Side-chain replacements in a minibinder against the Sphingomonas immunity protein Imm1

Target, Imm1: MTGRSLEDCLQAIGQAIADVIDGDPDGAFLYAEVEPDMVYEALFLDRNGSVEYIDTSDVLSKALFDAWSASEPGKVWSTLSYAIVGSAFDASFQYPDEISDDEGPEDRRRRVLKARYGDKPIKYPPPPSDAMEV

Starting binder, 69 residues: RAKLRILEVVPYDKDRYYYARVFAEPEPGETLREVLAEVKEALGLPPDVLLFVRQSGDGYVVSVRHYRR

The two are predicted to dock like this:
Amino acid sequence: MTGRSLEDCLQAIGQAIADVIDGDPDGAFLYAEVEPDMVYEALFLDRNGSVEYIDTSDVLSKALFDAWSASEPGKVWSTLSYAIVGSAFDASFQYPDEISDDEGPEDRRRRVLKARYGDKPIKYPPPPSDAMEV
Amino acid sequence: RAKLRILEVVPYDKDRYYYARVFAEPEPGETLREVLAEVKEALGLPPDVLLFVRQSGDGYVVSVRHYRR
């Protein structure tokens, strides 16, 4: 899979987002963090006064890792904020030297979501009810 | 330590598909890194295995693909 450009990977991310959203993907927002041993992702869609968390797919998870893997040495990003705006996207990155050691991904995500959505409520799915305790 | 619940395990099939899916509820003050280490330990996974993590309320759905016991 060598030779994929970051731009091609960003297009694939947008398609994967559109594929998991029922209806118009405009207003979808993906927050992601990638490390060699982790893909952390959260997808949101603003719907009429509230924000819904949208379950992602294996295709989207792979597209994220592919985009990260396609980055050149010295330009490997840590976080991605990816917004679908109409039929286009707006992607912004943070790099390792821009990340505080004092925060985890959940704190960074919370700050990004606060900045984007303010006080809009975010609806998460309930915890899985059929899980076995370990 | 986080409370871990197995959601799904698909049997290993010659490097094509194997995955496990776990719901993890962190203790107050636990970081995501700590939770993921506990998941790897509980499933007997190598420390460098790639995990896919999705937010689910106050917890996480954590999955791993293409691992062998």
């Amino acid at each position: 899979m060598t030779g994929r450009s970051l731009e091609d990977c960003l297009q694939a991310i947008g398609q994967a987002i559109a594929d998991v959203i029922d209806g118009d993907p405009d207003g979808a927002f993906l927050y992601a963090e990638v490390e060699p041993d982790m893909v952390y992702e959260a997808l949101f869609l603003d719907r009429n006064g509230s924000v819904e968390y949208i379950d992602t797919s294996d295709v989207l998870s792979k597209a994220l890792f592919d985009a990260w893997s396609a980055s050149e040495p010295g330009k490997v990003w840590s976080t991605l904020s990816y917004a679908i705006v109409g039929s286009a996207f707006d992607a912004s990155f943070q790099y390792p030297d821009e990340i505080s050691d004092d925060e985890g991904p959940e704190d960074r995500r919370r700050r990004v979501l606060k900045a984007r959505y303010g006080d809009k409520p975010i609806k998460y799915p309930p915890p899985p009810s059929d899980a076995m305790e370990v | 330590r986080a409370k871990l619940r197995i959601l799904e395990v698909v049997p290993y099939d010659k490097d094509r598909y194997y995955y496990a899916r776990v719901f993890a509820e962190p203790e107050p003050g636990e970081t995501l890194r700590e939770v993921l280490a506990e998941v790897k330990e509980a499933l007997g996974l190598p420390p460098d295995v790639l995990l896919f993590v999705r937010q689910s309320g106050d917890g996480y759905v954590v999955s791993v693909r293409h691992y062998r016991r």

The site centres on a target strand that pairs with binder strand 3, where L51 and V53 make backbone hydrogen bonds to target D37, V39 and E41. Nearby binder side chains reach target S61, F65 and R109, and binder helix 1 lies against target M38, Y40 and P105. Binder strands 1 and 2 meet the target's C-terminal stretch, from P127 to V134. All structures and effects on binding described here come from computation, not experiment.

Each trial starts from the running best. Target residues are marked as such, and all others belong to the binder.

Trial 1. If F52E is introduced into the binder, binding is predicted to weaken greatly. F52, on strand 3, rests against target V39 and S61. Glutamate keeps only the S61 contact and puts a negative charge close to target D58, so repulsion and the loss of nonpolar surface probably both contribute. L32 also loses its packing against target Y40 and P105. The starting design is kept.

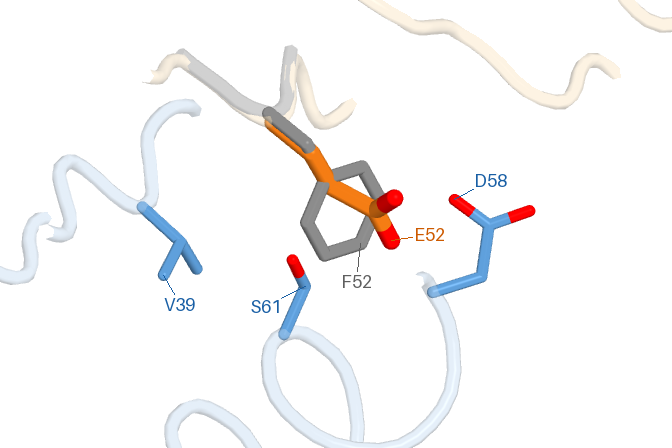
F52E beside target V39, D58 and S61, with the old side chain in gray, the new one in orange and target residues in blue. Only one of the repeated predictions is pictured each time, with dashes for its possible hydrogen bonds; only those that persist from model to model count as bonds in the text.

Trial 2. The binder is altered by R54K, and its modelled grip tightens. On strand 3, arginine lies against target E41 and hydrogen-bonds to the backbone of target T56. Lysine leaves E41 but keeps that bond, adding packing and further hydrogen bonding with T56. The shorter cation may fit this polar patch better. R54K is carried forward.

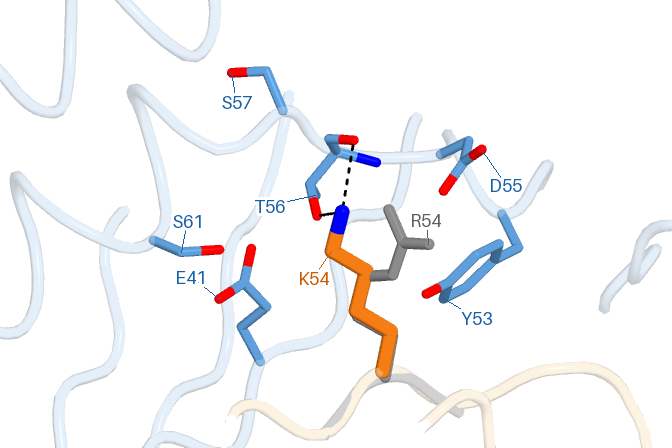
R54K among target E41, Y53, D55, T56, S57 and S61.

Trial 3. Judged against the running best, the I6A/L50F/Q55L variant's predicted hold is much looser. On strand 1, A6 loses the packing that isoleucine makes with target V134. In the loop before strand 3, F50 extends its reach to target P36 and V39. L55 gives up a hydrogen bond to target Y40 while gaining packing against target Y53 and Y124. No single replacement can be blamed, and none is kept.

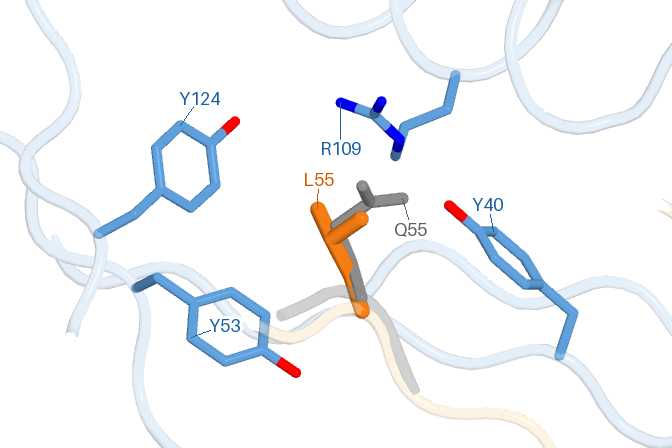
Q55L with target Y40, Y53, R109 and Y124.

Trial 4. As a variant of the running best, F52L is predicted to be about as effective a binder. Leucine preserves the contacts with target V39 and S61 and also touches target D58, while K54 trades a hydrogen bond to target T56 for a salt bridge with that aspartate. An aromatic ring therefore seems unnecessary here. The running best keeps F52.

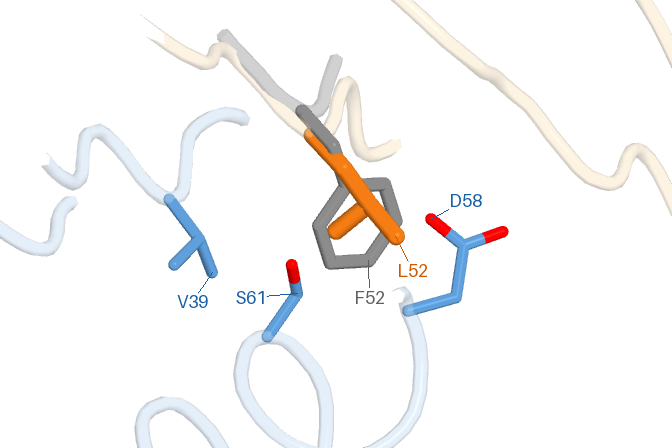
F52L with target V39, D58 and S61.

Trial 5. The V49R variant loses computed affinity. Valine and arginine alike only graze target D37 from this loop position, so the contacts do not explain the loss. V49 stays.

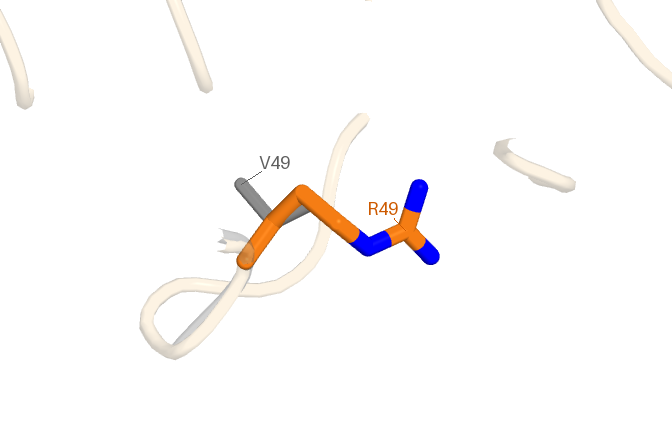
V49R, with no target residue close enough to draw.

Trial 6. E30D is predicted to be roughly affinity-neutral. Neither acidic side chain has a lasting contact with the target from this loop, which is consistent with a shorter chain making little difference. The replacement is not adopted.

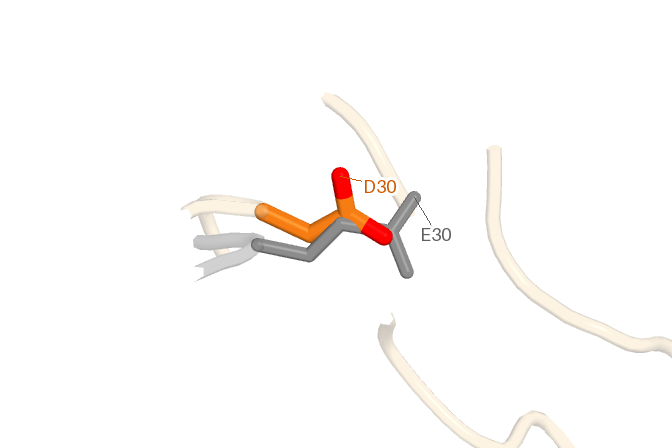
E30D, with no target residue within drawing range.

Trial 7. If Q55P is introduced, binding is expected to improve. Glutamine, on strand 3, hydrogen-bonds to target Y40 and Y53 and leans on target R109. Proline instead nestles against all three and target A42, while V53 gains contact with target M38 and Y60 with target E106. A compact, rigid ring may suit this partly aromatic patch better than a flexible amide. Q55P joins R54K in the running best.

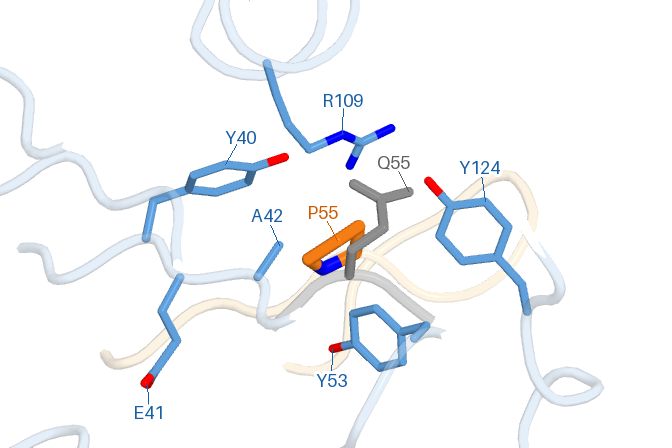
Q55P among target Y40, E41, A42, Y53, R109 and Y124.

Trial 8. The binder is altered by V53T, which loosens its predicted grip. Threonine maintains the strand pairing with target V39 and E41 and still touches target Y40, but no longer meets target M38. The two side chains are similar in shape, so the likely cost is a hydroxyl on a nonpolar surface. R5 and I6 also lose contacts with the target's C-terminal stretch. V53 is retained.

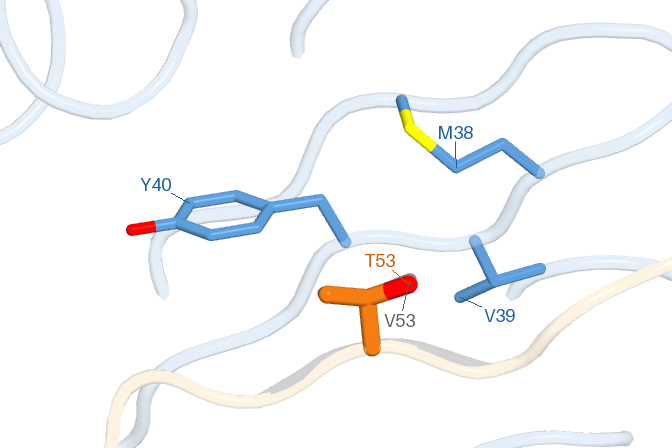
V53T with target M38, V39 and Y40.

Trial 9. Against the running best, the Y60K variant's modelled hold is far looser. Tyrosine, on strand 4, both lies against and hydrogen-bonds to target E106. Lysine makes no persistent target contact despite its complementary charge, which suggests that the ring's shape and reach matter more than charge here. A new salt bridge from R33 to target D37 does not compensate, and Y60 stays.

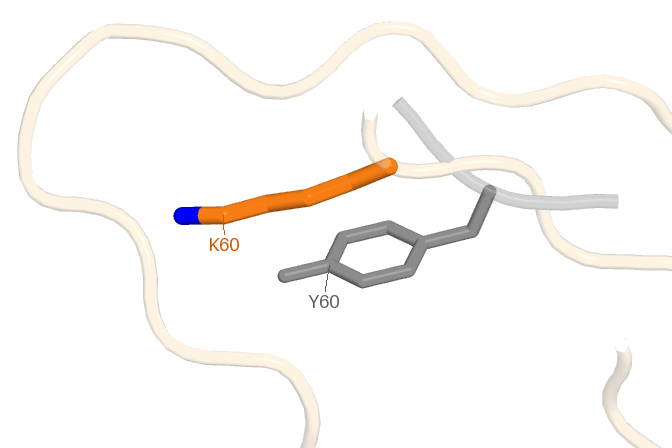
Y60K, with the old binder laid onto the new pose and no target residue near enough to draw.

Trial 10. As a variant of the running best, K54D is predicted to be a much weaker binder. Lysine forms a salt bridge with target D55 and hydrogen-bonds to target T56. Aspartate finds hydrogen bonds to target Y53 and T56, but forfeits the bridge and sits close to the negative charge of target E41. Charge reversal in an acidic neighbourhood is the probable cause. K54 is kept.

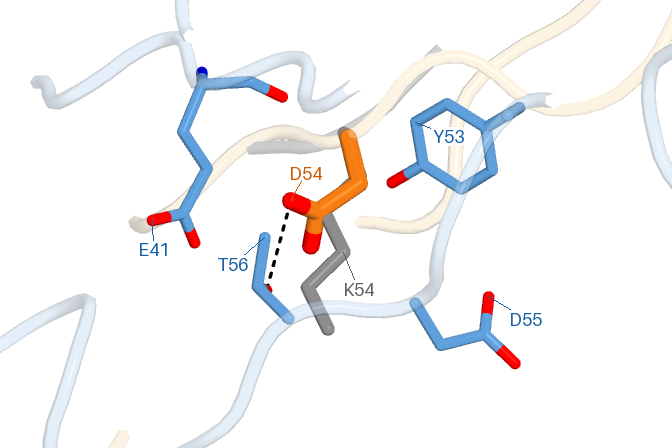
K54D with target E41, Y53, D55 and T56.

Trial 11. The L50A variant loses a great deal of predicted affinity. From its loop, leucine spans target D37, M38 and F65, whereas alanine reaches only the aspartate. V53 also parts from target M38. A methyl group appears too small to cover this hydrophobic patch, and L50 remains.

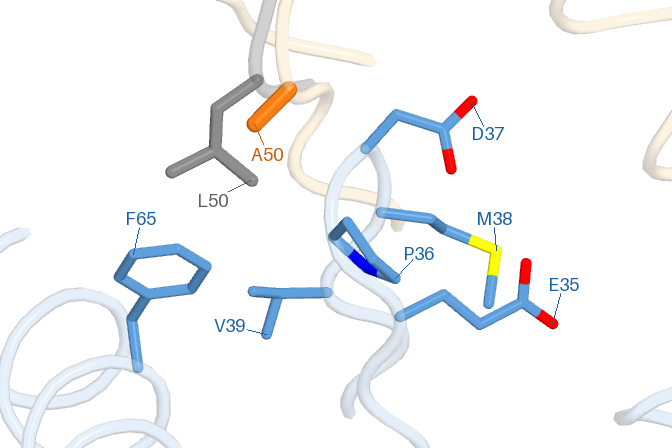
L50A with target E35, P36, D37, M38, V39 and F65.

Trial 12. V9M is computed to be about affinity-neutral. Neither residue engages the target consistently from this strand 1 position. Contacts of R5 with target A131 and of V53 with target M38 lapse without evident cost. The running best is unchanged.

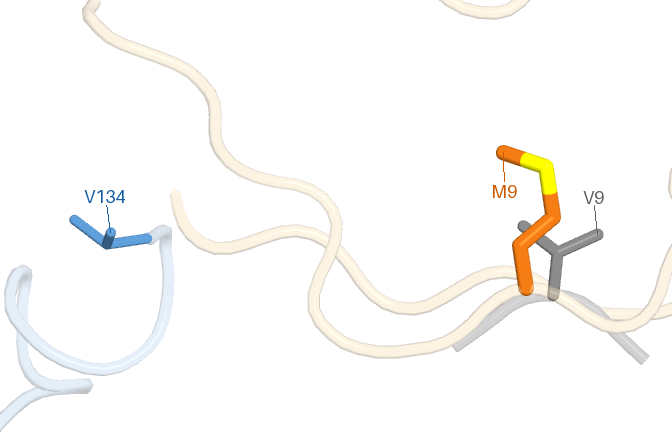
V9M with target V134.

Trial 13. If R16D/F52L/R65E is introduced, binding is predicted to improve. L52 keeps target V39 and S61 and adds target D58, which also gains a salt bridge from K54 and a hydrogen bond from S63. K54 gives up its bridge to target D55. Positions 16, in a loop, and 65, on strand 4, have no stable target contact before or after. F52L alone is neutral on the earlier design of trial 4, so the gain cannot be assigned to one replacement. All three are carried forward.

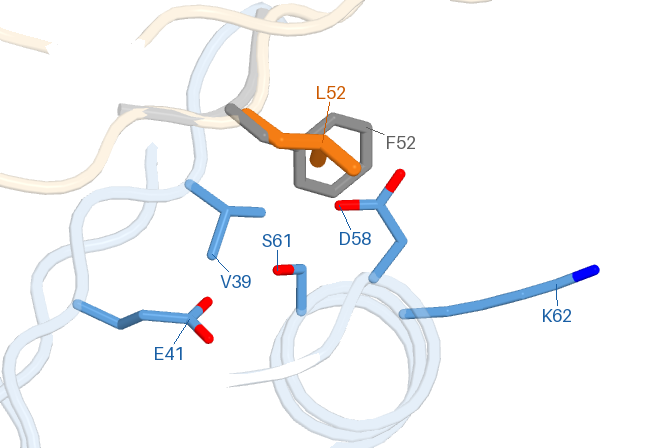
F52L among target V39, E41, D58, S61 and K62.

Trial 14. The binder is altered by L4F/L52H/V53L, and its computed grip loosens sharply. On strand 1, F4 loses the backbone pairing with target V134. H52 touches target V39 but no longer target D58 or S61, while L53 keeps its strand pairing and adds target M38. P55 also loses its hydrogen bond to target Y53 and its contact with target R109. These effects cannot be separated, and the set is discarded.

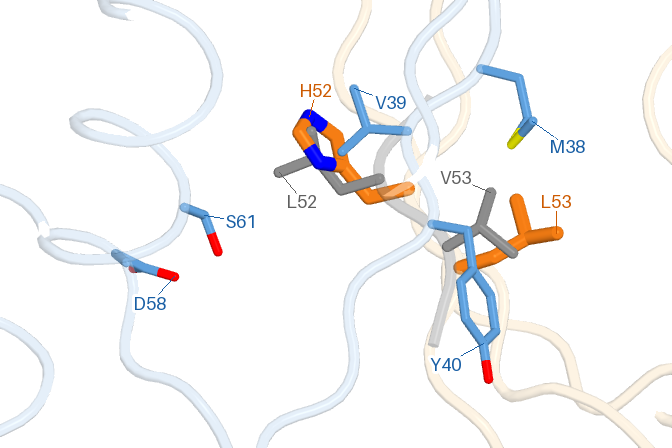
V53L and L52H with target M38, V39, Y40, D58 and S61.

Trial 15. Judged against the running best, the L7T variant's predicted hold is looser. Threonine, on strand 1, still meets target P128 and adds target A131, so its own contacts do not account for the result. The cost may be indirect, since R5 loses its hydrogen bond to the backbone of target P128, and L32 and P55 each lose some packing. L7 stays.

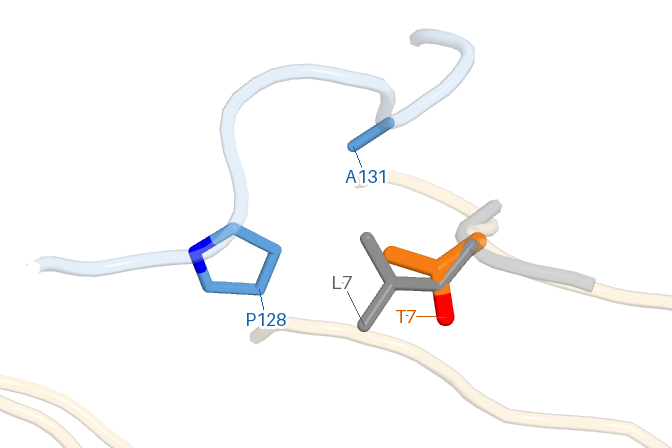
L7T with target P128 and A131.

Trial 16. As a variant of the running best, L32I/A42L/L52V is expected to bind about equally well. On helix 1, I32 keeps target P105 but loses target M38 and Y40, and position 42 has no regular target contact in either form. V52 retains target S61 and exchanges target V39 and D58 for target E41. A smaller nonpolar residue seems tolerable at 52, at least in this combination. None of the replacements is adopted.

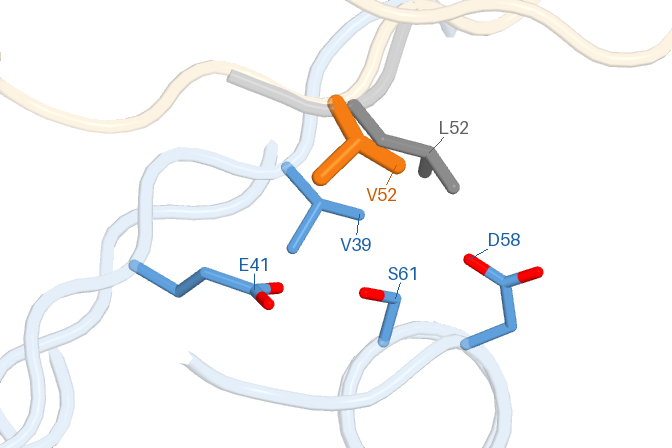
L52V with target V39, E41, D58 and S61.

Trial 17. The Y60N variant loses modelled affinity. Asparagine offers a hydrogen bond to target E106 in place of tyrosine's packing against it, and the hydrogen bonds from R5 to target P128 and from S63 to target D58 disappear. Together with trial 9, this suggests that a polar group alone cannot stand in for the ring. Y60 is retained.

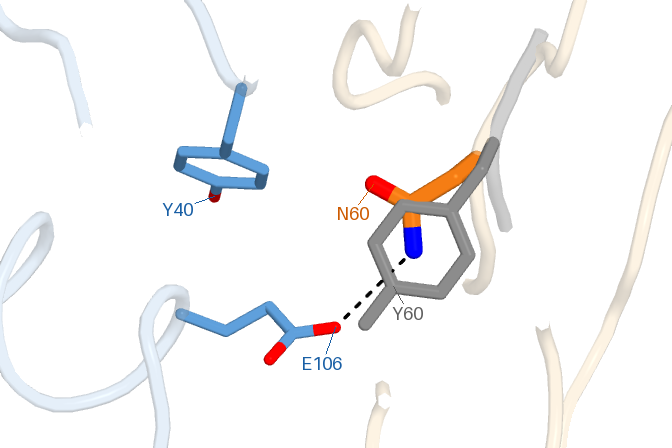
Y60N with target Y40 and E106.

Trial 18. R33N/A42M/L52Q is predicted to be strongly affinity-reducing. On helix 1, N33 loses arginine's salt bridge with target E35, and M42, like alanine, makes no sustained contact. Q52 hydrogen-bonds to target S61 but withdraws from target V39 and D58, and K54 and S63 also let go of that aspartate. The lost bridges and the polar residue at 52 are plausible causes, though neither is isolated. The running best stands.

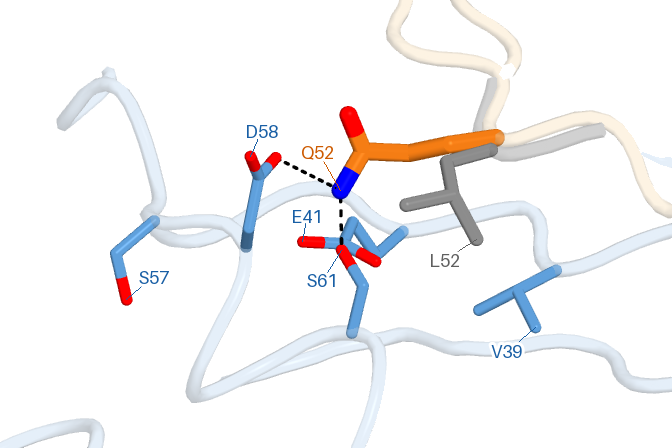
L52Q with target V39, E41, S57, D58 and S61.

Trial 19. If L51R is introduced, binding is predicted to weaken greatly. Arginine preserves the strand 3 backbone bonds to target D37 and V39, and adds a salt bridge and a hydrogen bond to the aspartate. K40, however, loses its own bridge to target D37, so one ion pair merely replaces another, and K54 and S63 lose their links to target D58. Leucine may also support the binder's fold, which these contacts cannot show. L51 is kept.

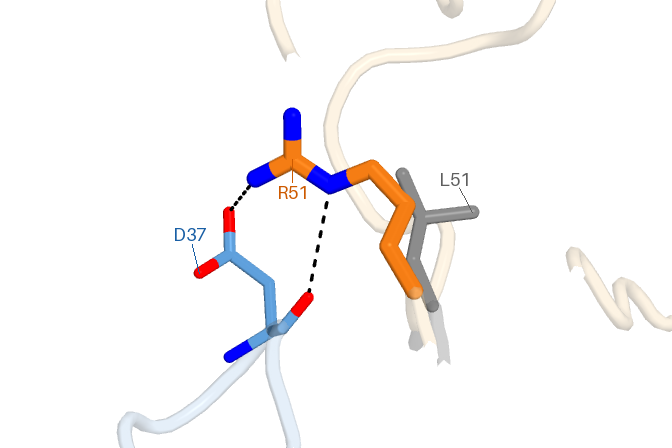
L51R with target D37.

The best design overall is that of trial 13, which carries R16D/F52L/R54K/Q55P/R65E. It is predicted to bind far better than the starting design, and its interface is modelled with confidence.

Final binder: RAKLRILEVVPYDKDDYYYARVFAEPEPGETLREVLAEVKEALGLPPDVLLLVKPSGDGYVVSVEHYRR

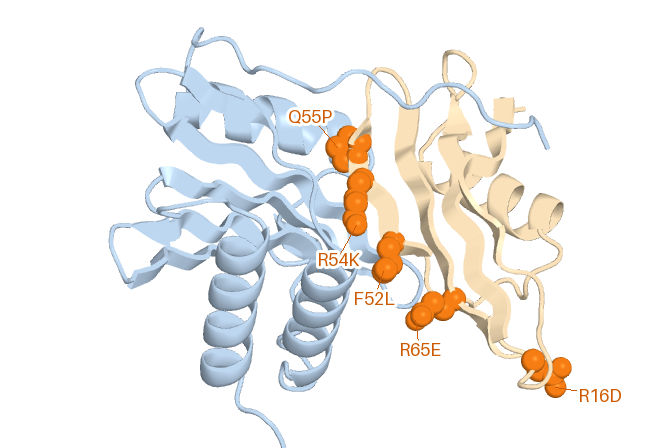
The whole final complex, with the target in pale blue, the binder in pale orange and side chains that differ from the start as orange spheres.

The predictions favor a binder that pairs strand 3 with the backbone of target D37 to E41 and surrounds that pairing with mostly nonpolar side chains. Position 50 needs enough bulk to cover target M38 and F65, position 51 prefers leucine to arginine, and position 53 prefers valine to threonine. At 52, leucine and phenylalanine serve about equally, and valine is tolerated in combination. Glutamate there is strongly disfavored, while histidine and glutamine appear only within combinations that fare badly.

Lysine is the best residue tried at 54, among target E41, D55 and D58, and proline is favored at 55, against target Y40 and Y53. Beyond that strand, the predictions favor tyrosine at 60 beside target E106 and leucine at 7 beside target P128. The replacements tried at 9 and 30, which lack stable contacts, change little, but arginine at 49 is costly even at the edge of the site. The main things to avoid are acidic residues at 52 and 54, shrinking the side chain at 50, making the packing positions polar, and assuming that a positive charge helps wherever a target acid lies nearby.